# Mutating an antibody against an Spx/MgsR family regulator

The target was a bacterial transcriptional regulator of the Spx/MgsR family, and the binder was an antibody Fv with heavy and light variable domains.

Target sequence: MLKVYGIKNCNSMKKAFDLLNELGLQYEFHDYKKQGIDAESVKKWLDEKGADLILNKKGTTWKKLSEQEQQHALASEENLIETLVNHTSMIKRPVITDGTVKVVGFDEAQIRALK

Starting Fv: VH: EVQLLESGGRLVQPGGSLTLSCAASGFLVSLVPMSWLRQAPGKGLEWVSGINPEDGTTYYAASVKGRFTISRDNSKNTLYLQMNSLTADDTAVYYCAKLIRENGKLLGLRYWGQGTLVTVSS VL: DIQMTQSPSTLSASVGDRVNITCRASQSISNYLAWYQQKPGKAPKFLMYKASTLHTGVPSRFSGSGSGTEFTLTISSLQPDDFATYYCQHSYDPFFTFGQGTKVEIK

In silico complex, binder last:
């Protein structure tokens, strides 16, 4: 069972949902705003894909942090996990899993490869 | 290592005002949920106020709403509680706490300071 | 507001006893319940959350159960370090409330 993490009101998410539906793929949606995220999932994603892929550095939420806040968040995996759990808008969307992370962010080729 | 140190508690006359501080180390107060709690002498624990780091939303117990204000100074890594219109019922040890959150829910008060005593008496 | 009621208010026990403390909520709080231990003159210590999940470093003789409106903290074999006051607290919404406390005293 595919699991799709993100938020509903986002262009990347709309494209991902449309493509998954076009492909006839079944999935469960996990809404960051309604359900948050647990530390275990974030740790697993960071271990599998790294911070550069998981952290949404281009988003306004991350950019509003001071340089010192950003440095603290990046100082250790533990700090980054805590930051992301408390600020889910800083996590890239979608994150698509099937046991492991398959897709991070909207990527048409990677989503089509799920079929 | 997470540490929280409250300060500013003292004797205040009824109707007076007071600001409590909570100096934090080992984490940044701007990035995590925080709360103030209190305990009157010989009594149980009472939650007073909380702040959500993501959107800055503040929450207050009915007993203090309109009189108390929670705030942060991120440059000093310090949480504050501004207390106005104090009465004898506000006499307590005041604690700040760092909360644990999982799956969008506040789950508990993981780390506590040692407390600071506020006495409201004529 | 969600009210939390603990029973008993005071409990006398001996080292080695099994101790149960009950906490009741005025409405369903699912499993969003935490427990704390407090000794005189000290800040409370976090014991567990989500009704039954032990906080890191808490001895395994502590366990929790329940959901909805009724919850129990169990100490399977009371130790000298366990004589303290215990509080439950709901975390169902941002407006936390505590039970009135249960003092566990030496018999």
């Amino acid at each position: 069972m595919l699991k799709v993490y993100g938020i509903k009101n986002c262009n990347s998410m709309k494209k991902a949902f449309d493509l998954l539906n076009e492909l006839g793929l079944q999935y469960e949606f996990h809404d960051y705003k309604k359900q948050g995220i647990d530390a275990e999932s974030v740790k697993k994603w960071l271990d599998e894909k790294g911070a550069d892929l998981i952290l949404n550095k281009k988003g306004t939420t991350w950019k509003k942090l001071s340089e010192q806040e950003q440095q603290h968040a990046l100082a250790s995996e533990e700090n980054l996990i805590e930051t992301l759990v408390n600020h889910t808008s800083m996590i890239k969307r979608p994150v698509i899993t099937d046991g492991t992370v398959k897709v991070v962010g909207f990527d048409e080729a990677q989503i089509r490869a799920l079929k | 290592e997470v540490q929280l140190l409250e300060s500013g508690g003292r004797l205040v006359q009824p109707g007076g005002s007071l600001t409590l501080s909570c100096a934090a180390s080992g984490f940044l107060v701007s990035l995590v949920p925080m709360s103030w709690l209190r305990q009157a002498p010989g009594k149980g624990l009472e939650w007073v106020s909380g702040i959500n780091p993501e959107d800055g939303t503040t929450y207050y117990a009915a007993s203090v709403k309109g009189r108390f204000t929670i705030s942060r100074d991120n440059s000093k890594n310090t949480l504050y509680l501004q207390m106005n219109s104090l009465t004898a019922d506000d006499t307590a040890v005041y604690y700040c706490a760092k909360l644990i959150r999982e799956n969008g829910k506040l789950l508990g008060l993981r780390y506590w300071g040692q407390g600071t005593l506020v006495t409201v008496s004529s | 507001d969600i009210q939390m009621t603990q029973s008993p208010s005071t409990l006398s026990a001996s080292v080695g006893d099994r101790v149960n403390i009950t906490c009741r909520a005025s409405q369903s709080i699912s499993n969003y319940l935490a427990w704390y231990q407090q000794k005189p003159g000290k800040a409370p210590k976090f014991l567990m959350y989500k009704a039954s999940t032990l906080h890191t470093g808490v001895p395994s003789r502590f366990s929790g159960s329940g959901s909805g409106t009724e919850f129990t903290l169990t100490i399977s074999s009371l130790q000298p370090d366990d004589f303290a006051t215990y509080y439950c607290q709901h975390s169902y919404d941002p407006f936390f409330t505590f039970g009135q406390g249960t003092k566990v005293e030496i018999k």

Residues are numbered sequentially along each chain, not by an antibody convention. Every structure and outcome here reflects a model's prediction, with nothing measured at the bench.

The site spanned the target's loop at Ile37 and Asp38, a helix carrying Glu69 and His72, and the stretch from Glu82 to Ser89. The starting Fv met it through the three heavy-chain complementarity-determining regions (CDRs). Each mutant was compared with the parent, meaning the best design up to that point.

## 1. Heavy Glu102 to Lys, Asn103 to Leu

Mutating heavy Glu102 to Lys and heavy Asn103 to Leu was predicted to diminish binding sharply. In CDR-H3, Glu102 had lain against target Asp38 despite their shared charge, while Asn103 hydrogen-bonded to the backbone of target Ile37 and Asp38. Neither replacement kept a steady contact. New hydrogen bonds formed to target Asn86 and Ser89, but losing hold of the loop probably outweighed them.

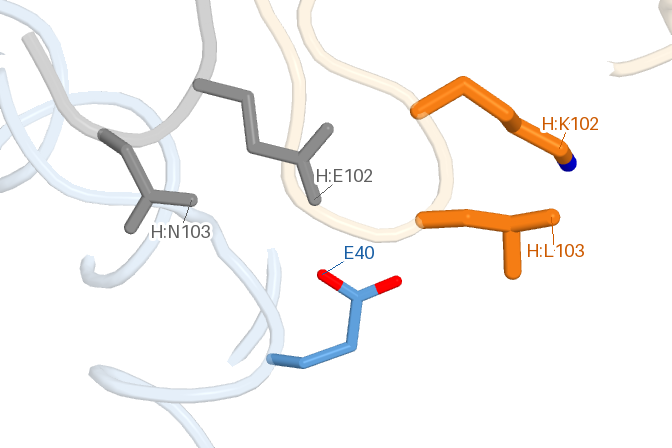
Heavy Glu102 to Lys and Asn103 to Leu near target Glu40, with the old binder laid onto the new pose, old side chains in gray, new ones in orange and target residues in blue. In every panel, a dashed line is a polar contact in that particular model; a bond that most other predictions lack is treated as absent in the text.

## 2. Heavy Arg101 to Gln, Lys105 to Arg

Heavy Arg101 to Gln with heavy Lys105 to Arg was predicted to boost binding. Arg101 had only grazed target Val85 and Asn86, whereas Gln101 hydrogen-bonded to Asn86, a natural pairing of amides. Position 105 made no lasting contact either way, so Gln101 was the likelier contributor, though it was not tested alone. This mutant became the parent.

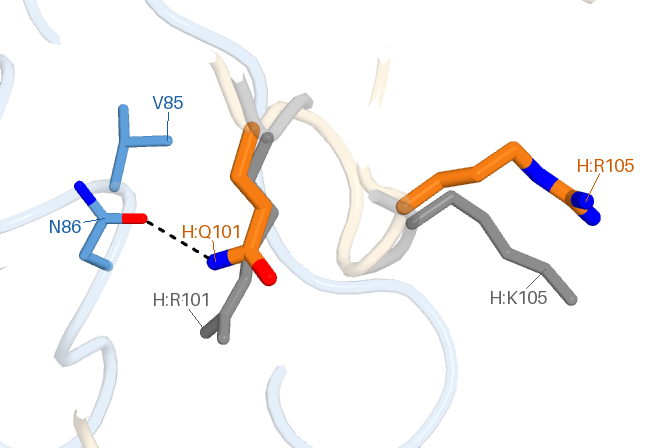
Heavy Arg101 to Gln and Lys105 to Arg, with target Val85 and Asn86.

## 3. Heavy Leu28 to Lys, light Pro94 to Asp

The mutant combining heavy Leu28 to Lys and light Pro94 to Asp scored far below the parent. Leu28, in CDR-H1, had rested on target Gln68, Glu69 and His72, while Pro94 had no steady contact. The mutant could not be placed reliably on the target. Lysine may have been a poor substitute for a hydrophobic packing residue, but the light-chain mutation could also have been responsible.

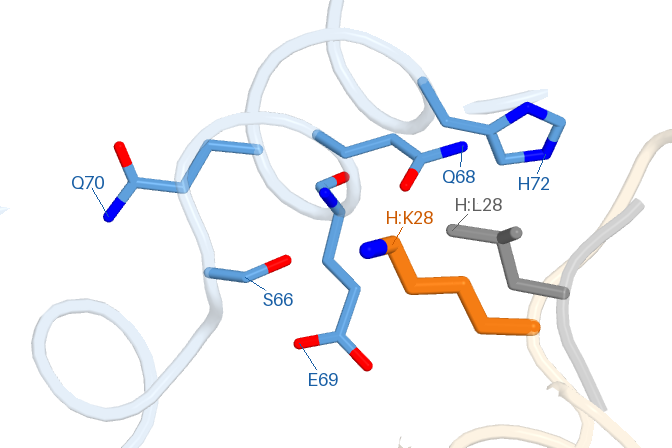
Heavy Leu28 to Lys, laid onto the parent's pose, near target Gln68, Glu69 and His72.

## 4. Heavy Phe27 to Tyr, Leu31 to Tyr

Changing heavy Phe27 and heavy Leu31 both to Tyr was predicted to destabilize the complex severely. Phe27 had brushed target His72, and Leu31 had made a backbone hydrogen bond to target His87. No dependable binding geometry emerged, so crowding of CDR-H1 by the larger, more polar side chains remained only a guess.

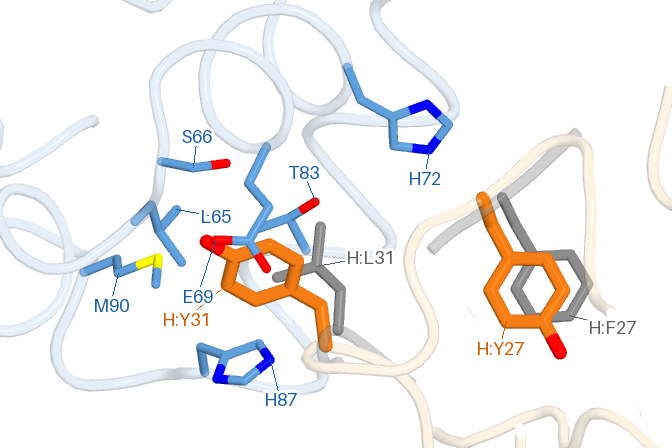
Heavy Phe27 to Tyr and Leu31 to Tyr, laid onto the parent's pose, near target Leu65, His72 and His87.

## 5. Heavy Leu28 to Phe

Heavy Leu28 to Phe was predicted to stabilize the complex. Like the leucine, Phe28 lay on target Gln68, Glu69 and His72, but its flat ring probably covered that helix better. Nearby, heavy Leu31 now touched target Leu65, and heavy Ser30 and Glu54 gained hydrogen bonds to target His87 and Ser89, respectively. Phe28 was carried forward.

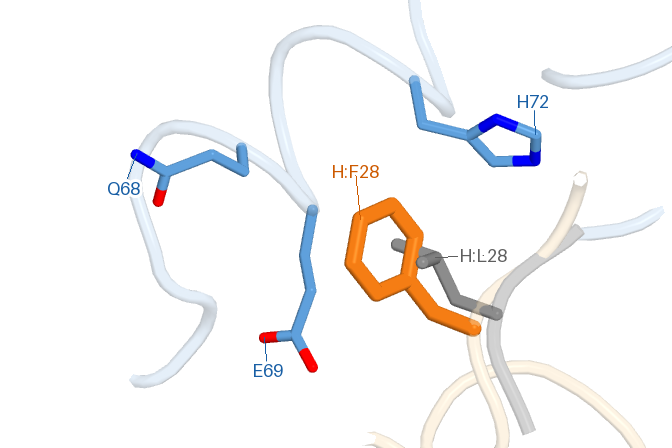
Heavy Leu28 to Phe beside target Gln68, Glu69 and His72.

## 6. Heavy Leu109 to Phe

With heavy Leu109 mutated to Phe, the design scored below the parent. Neither residue touched the target consistently, yet heavy Glu102 lost its hydrogen bond to the backbone of target Ala39 and its closeness to the charge of Asp38. The bulkier ring may have shifted CDR-H3 indirectly.

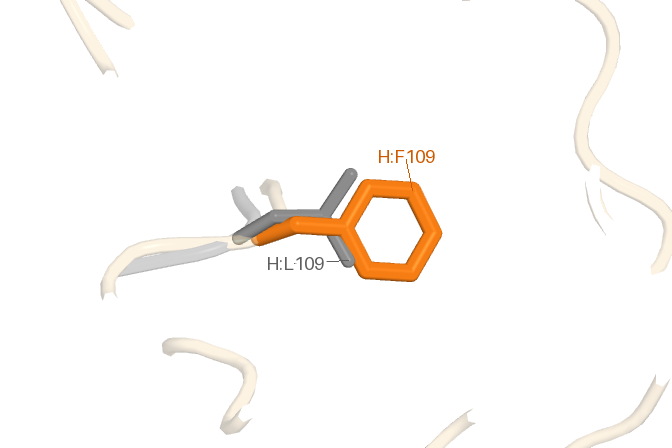
Heavy Leu109 to Phe, with no target residue close enough to be drawn.

## 7. Heavy Phe27 to Leu, Phe28 to Leu

Replacing heavy Phe27 and heavy Phe28 with Leu was predicted to diminish binding greatly. Position 27 still just skimmed target His72, while Leu28 kept target Glu69 and His72 but gave up Gln68. Heavy Leu31 gained packing on target His87, and heavy Glu102 lost its bond to target Ala39. Since this undid the gain of mutant 5, the missing ring at 28 probably explained at least part of the drop.

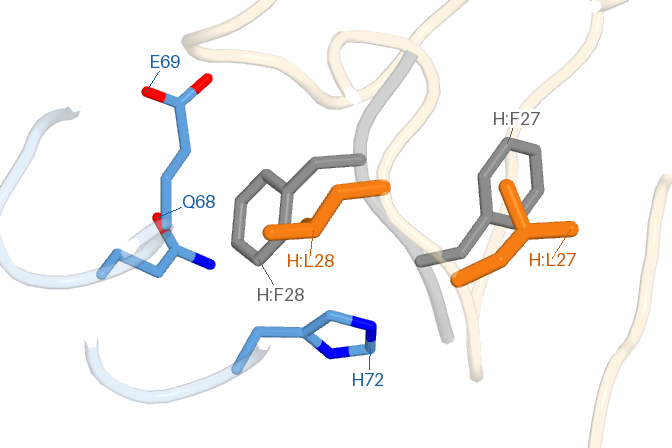
Heavy Phe27 to Leu and Phe28 to Leu, with target Gln68, Glu69 and His72.

## 8. Heavy Gly26 to Ala, Phe28 to Arg

Heavy Gly26 to Ala together with heavy Phe28 to Arg scored well below the parent. Ala26, like the glycine, hardly reached target His72. Arg28 lay against target Glu69 and His72, but it lost Gln68 and formed no salt bridge with the glutamate. Hydrogen bonds from heavy Ser30 to target His87 and heavy Gln101 to target Val85 also disappeared. Positive charge seemed a poor trade for the ring, although losing a flexible glycine may have contributed.

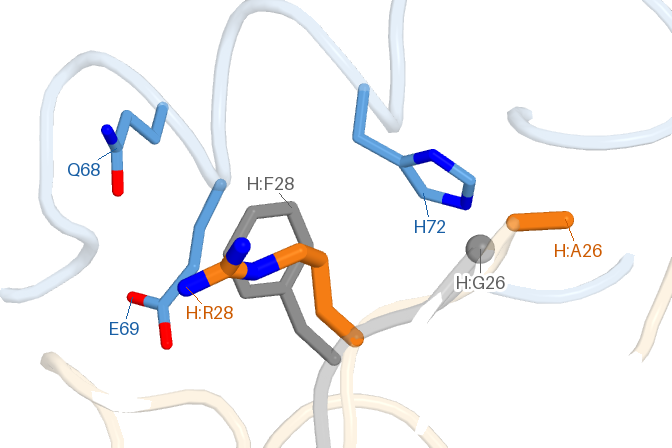
Heavy Gly26 to Ala and Phe28 to Arg, with target Gln68, Glu69 and His72.

## 9. Heavy Val32 to Met, Lys98 to Arg

Mutating heavy Val32 to Met and heavy Lys98 to Arg was predicted to destabilize the complex. Both kept their roles at target Glu82, with Met32 packing against it and Arg98 forming the salt bridge. However, heavy Glu102 again lost its bond to target Ala39. The larger side chains apparently added nothing and may have displaced CDR-H3.

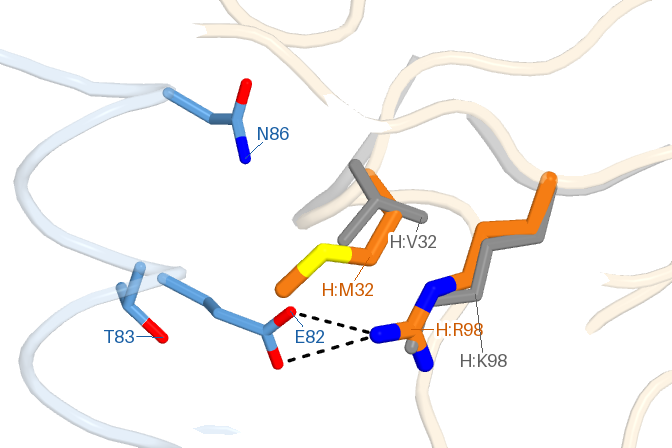
Heavy Val32 to Met and Lys98 to Arg, with target Glu82, Thr83 and Asn86.

## 10. Heavy Leu31 to Thr, Lys98 to Tyr

Heavy Leu31 to Thr plus heavy Lys98 to Tyr was predicted to diminish binding steeply. Leu31 had contacted target Leu65 and His87, and Lys98 had paired with target Glu82. The mutant's position on the target was uncertain. Threonine offers less hydrophobic surface and tyrosine lacks the positive charge, so either mutation could have been costly.

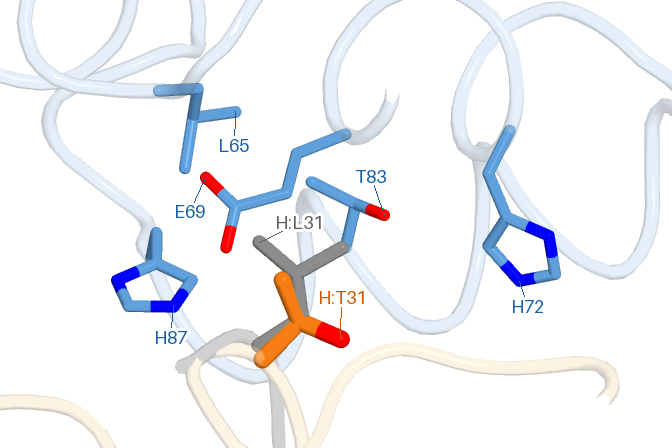
Heavy Leu31 to Thr among target Leu65, Glu69, His72, Thr83 and His87.

## 11. Heavy Leu99 to Ala, Gly104 to Asn

The mutant carrying heavy Leu99 to Ala and heavy Gly104 to Asn scored above the parent. Gly104 had only skirted target Gln35, Gly36 and Ile37, whereas Asn104 packed against Gly36 and hydrogen-bonded to the backbone of target Lys33. Position 99 had no steady contact in either form. Heavy Pro33 and Pro53 settled onto target Asn86, while hydrogen bonds from heavy Leu31 and Gln101 to target His87 and Val85 were lost. This suggested a small repositioning, which either mutation might have caused. Both passed into the new parent.

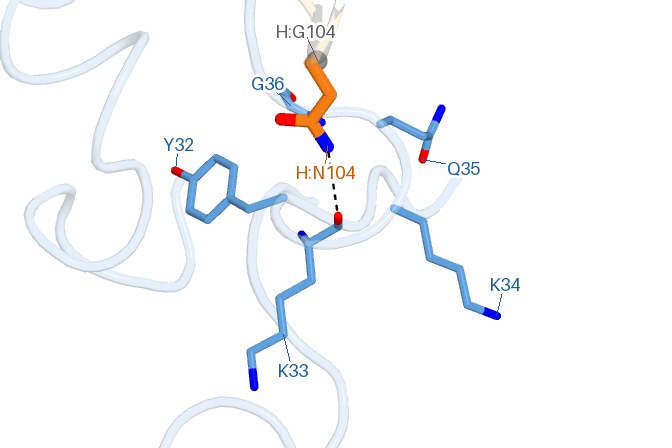
Heavy Gly104 to Asn beside target Tyr32 through Gly36.

## 12. Heavy Asn104 to Ser

Heavy Asn104 to Ser left predicted binding essentially unchanged. Ser104 lacked the hydrogen bond to target Lys33 and only lightly touched target Tyr32, Gln35 and Gly36. That bond therefore looked dispensable, and the previous gain may have come from Ala99 or simply from replacing glycine. The parent kept Asn104.

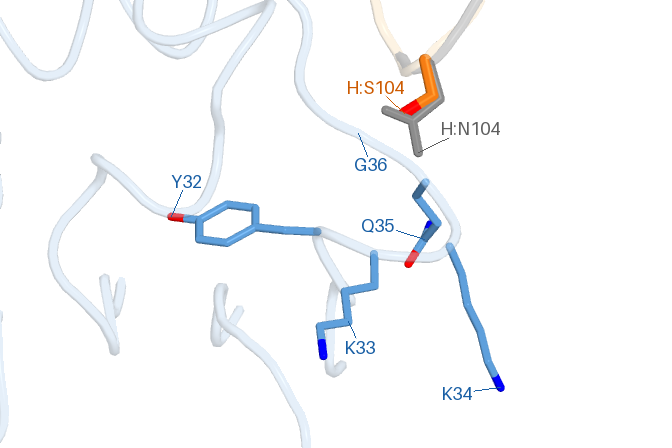
Heavy Asn104 to Ser beside target Tyr32 through Gly36.

## 13. Heavy Leu31 to Phe, Asn103 to Ser

Pairing heavy Leu31 to Phe with heavy Asn103 to Ser was predicted to diminish binding. Phe31 kept target Leu65, reached Glu69 and His72, and traded packing on His87 for a backbone hydrogen bond. Ser103 preserved the bonds to target Ile37 and Asp38 but no longer packed on Asp38. Heavy Pro33 lost its contact with target Asn86, and heavy Glu54 its bond to the backbone of target Ser89. The ring's wider reach apparently did not offset these losses.

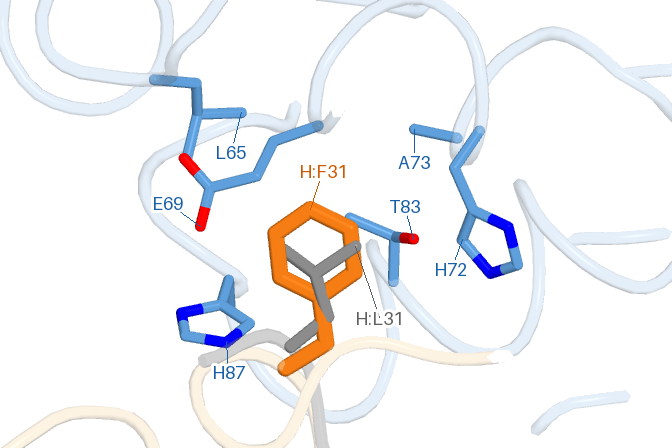
Heavy Leu31 to Phe among target Leu65, Glu69, His72 and His87.

## 14. Heavy Phe27 to Leu, Pro33 to Asp

Heavy Phe27 to Leu with heavy Pro33 to Asp scored about level with the parent, which was retained. Position 27 stayed at the fringe of target His72. Asp33 gave up most of proline's contact with target Asn86, perhaps balanced by a restored bond from heavy Gln101 to the backbone of target Val85. The tolerance of Leu27 here pointed further toward position 28 as the trouble in mutant 7.

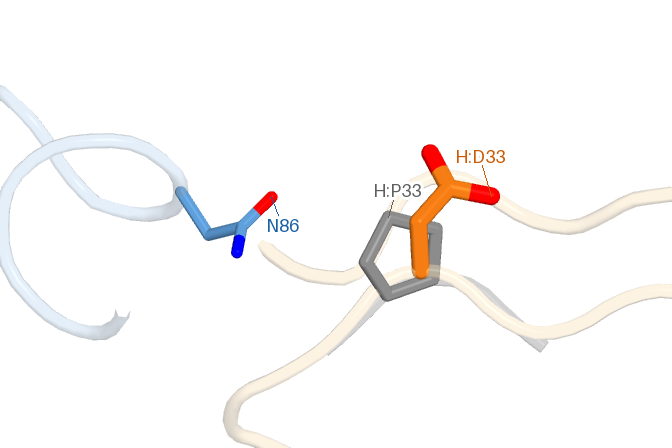
Heavy Pro33 to Asp beside target Asn86.

## What the predictions favored

Mutant 11 was the best design and scored far above the starting Fv. It carried heavy Leu28 to Phe, Leu99 to Ala, Arg101 to Gln, Gly104 to Asn and Lys105 to Arg.

Final Fv: VH: EVQLLESGGRLVQPGGSLTLSCAASGFFVSLVPMSWLRQAPGKGLEWVSGINPEDGTTYYAASVKGRFTISRDNSKNTLYLQMNSLTADDTAVYYCAKAIQENNRLLGLRYWGQGTLVTVSS VL: DIQMTQSPSTLSASVGDRVNITCRASQSISNYLAWYQQKPGKAPKFLMYKASTLHTGVPSRFSGSGSGTEFTLTISSLQPDDFATYYCQHSYDPFFTFGQGTKVEIK

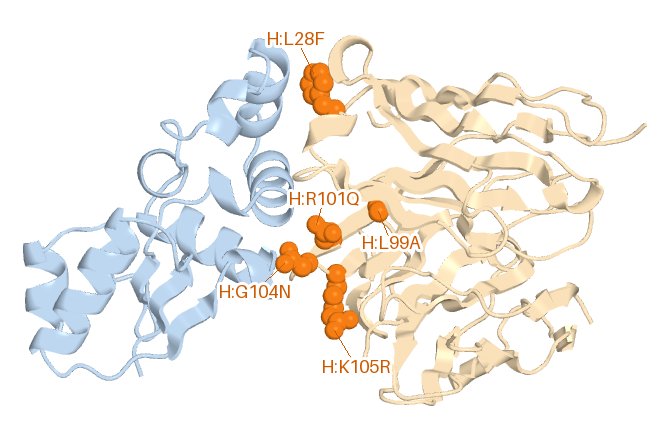
The final complex, with the target in pale blue, the binder in pale orange and side chains differing from the start as orange spheres.

The heavy chain carried the modelled interface. In CDR-H1, the predictions favored an aromatic ring at 28 over target Gln68, Glu69 and His72, and a medium hydrophobic residue at 31 against target Leu65 and His87. Target Glu82 was met by compact heavy Val32 and by salt bridges from heavy Lys98 and Arg110. Polar partners suited the rest: heavy Ser30 for target Glu69 and His87, heavy Glu54 for target Ser89, heavy Gln101 for target Asn86, and heavy Glu102 and Asn103 for the backbone from target Ile37 to Ala39. Heavy 104 accepted either Asn or Ser.

The predictions disfavored extra bulk at heavy 109. Though tested only in pairs, positive charge at heavy 28, replacements for heavy Leu31 or Lys98, and swapping heavy Glu102 and Asn103 for Lys and Leu also fared poorly. Above all, they favored aromatic packing on the target's helix while keeping the CDR-H3 hydrogen bonds to its Ile37 to Ala39 backbone, even with a like charge close by.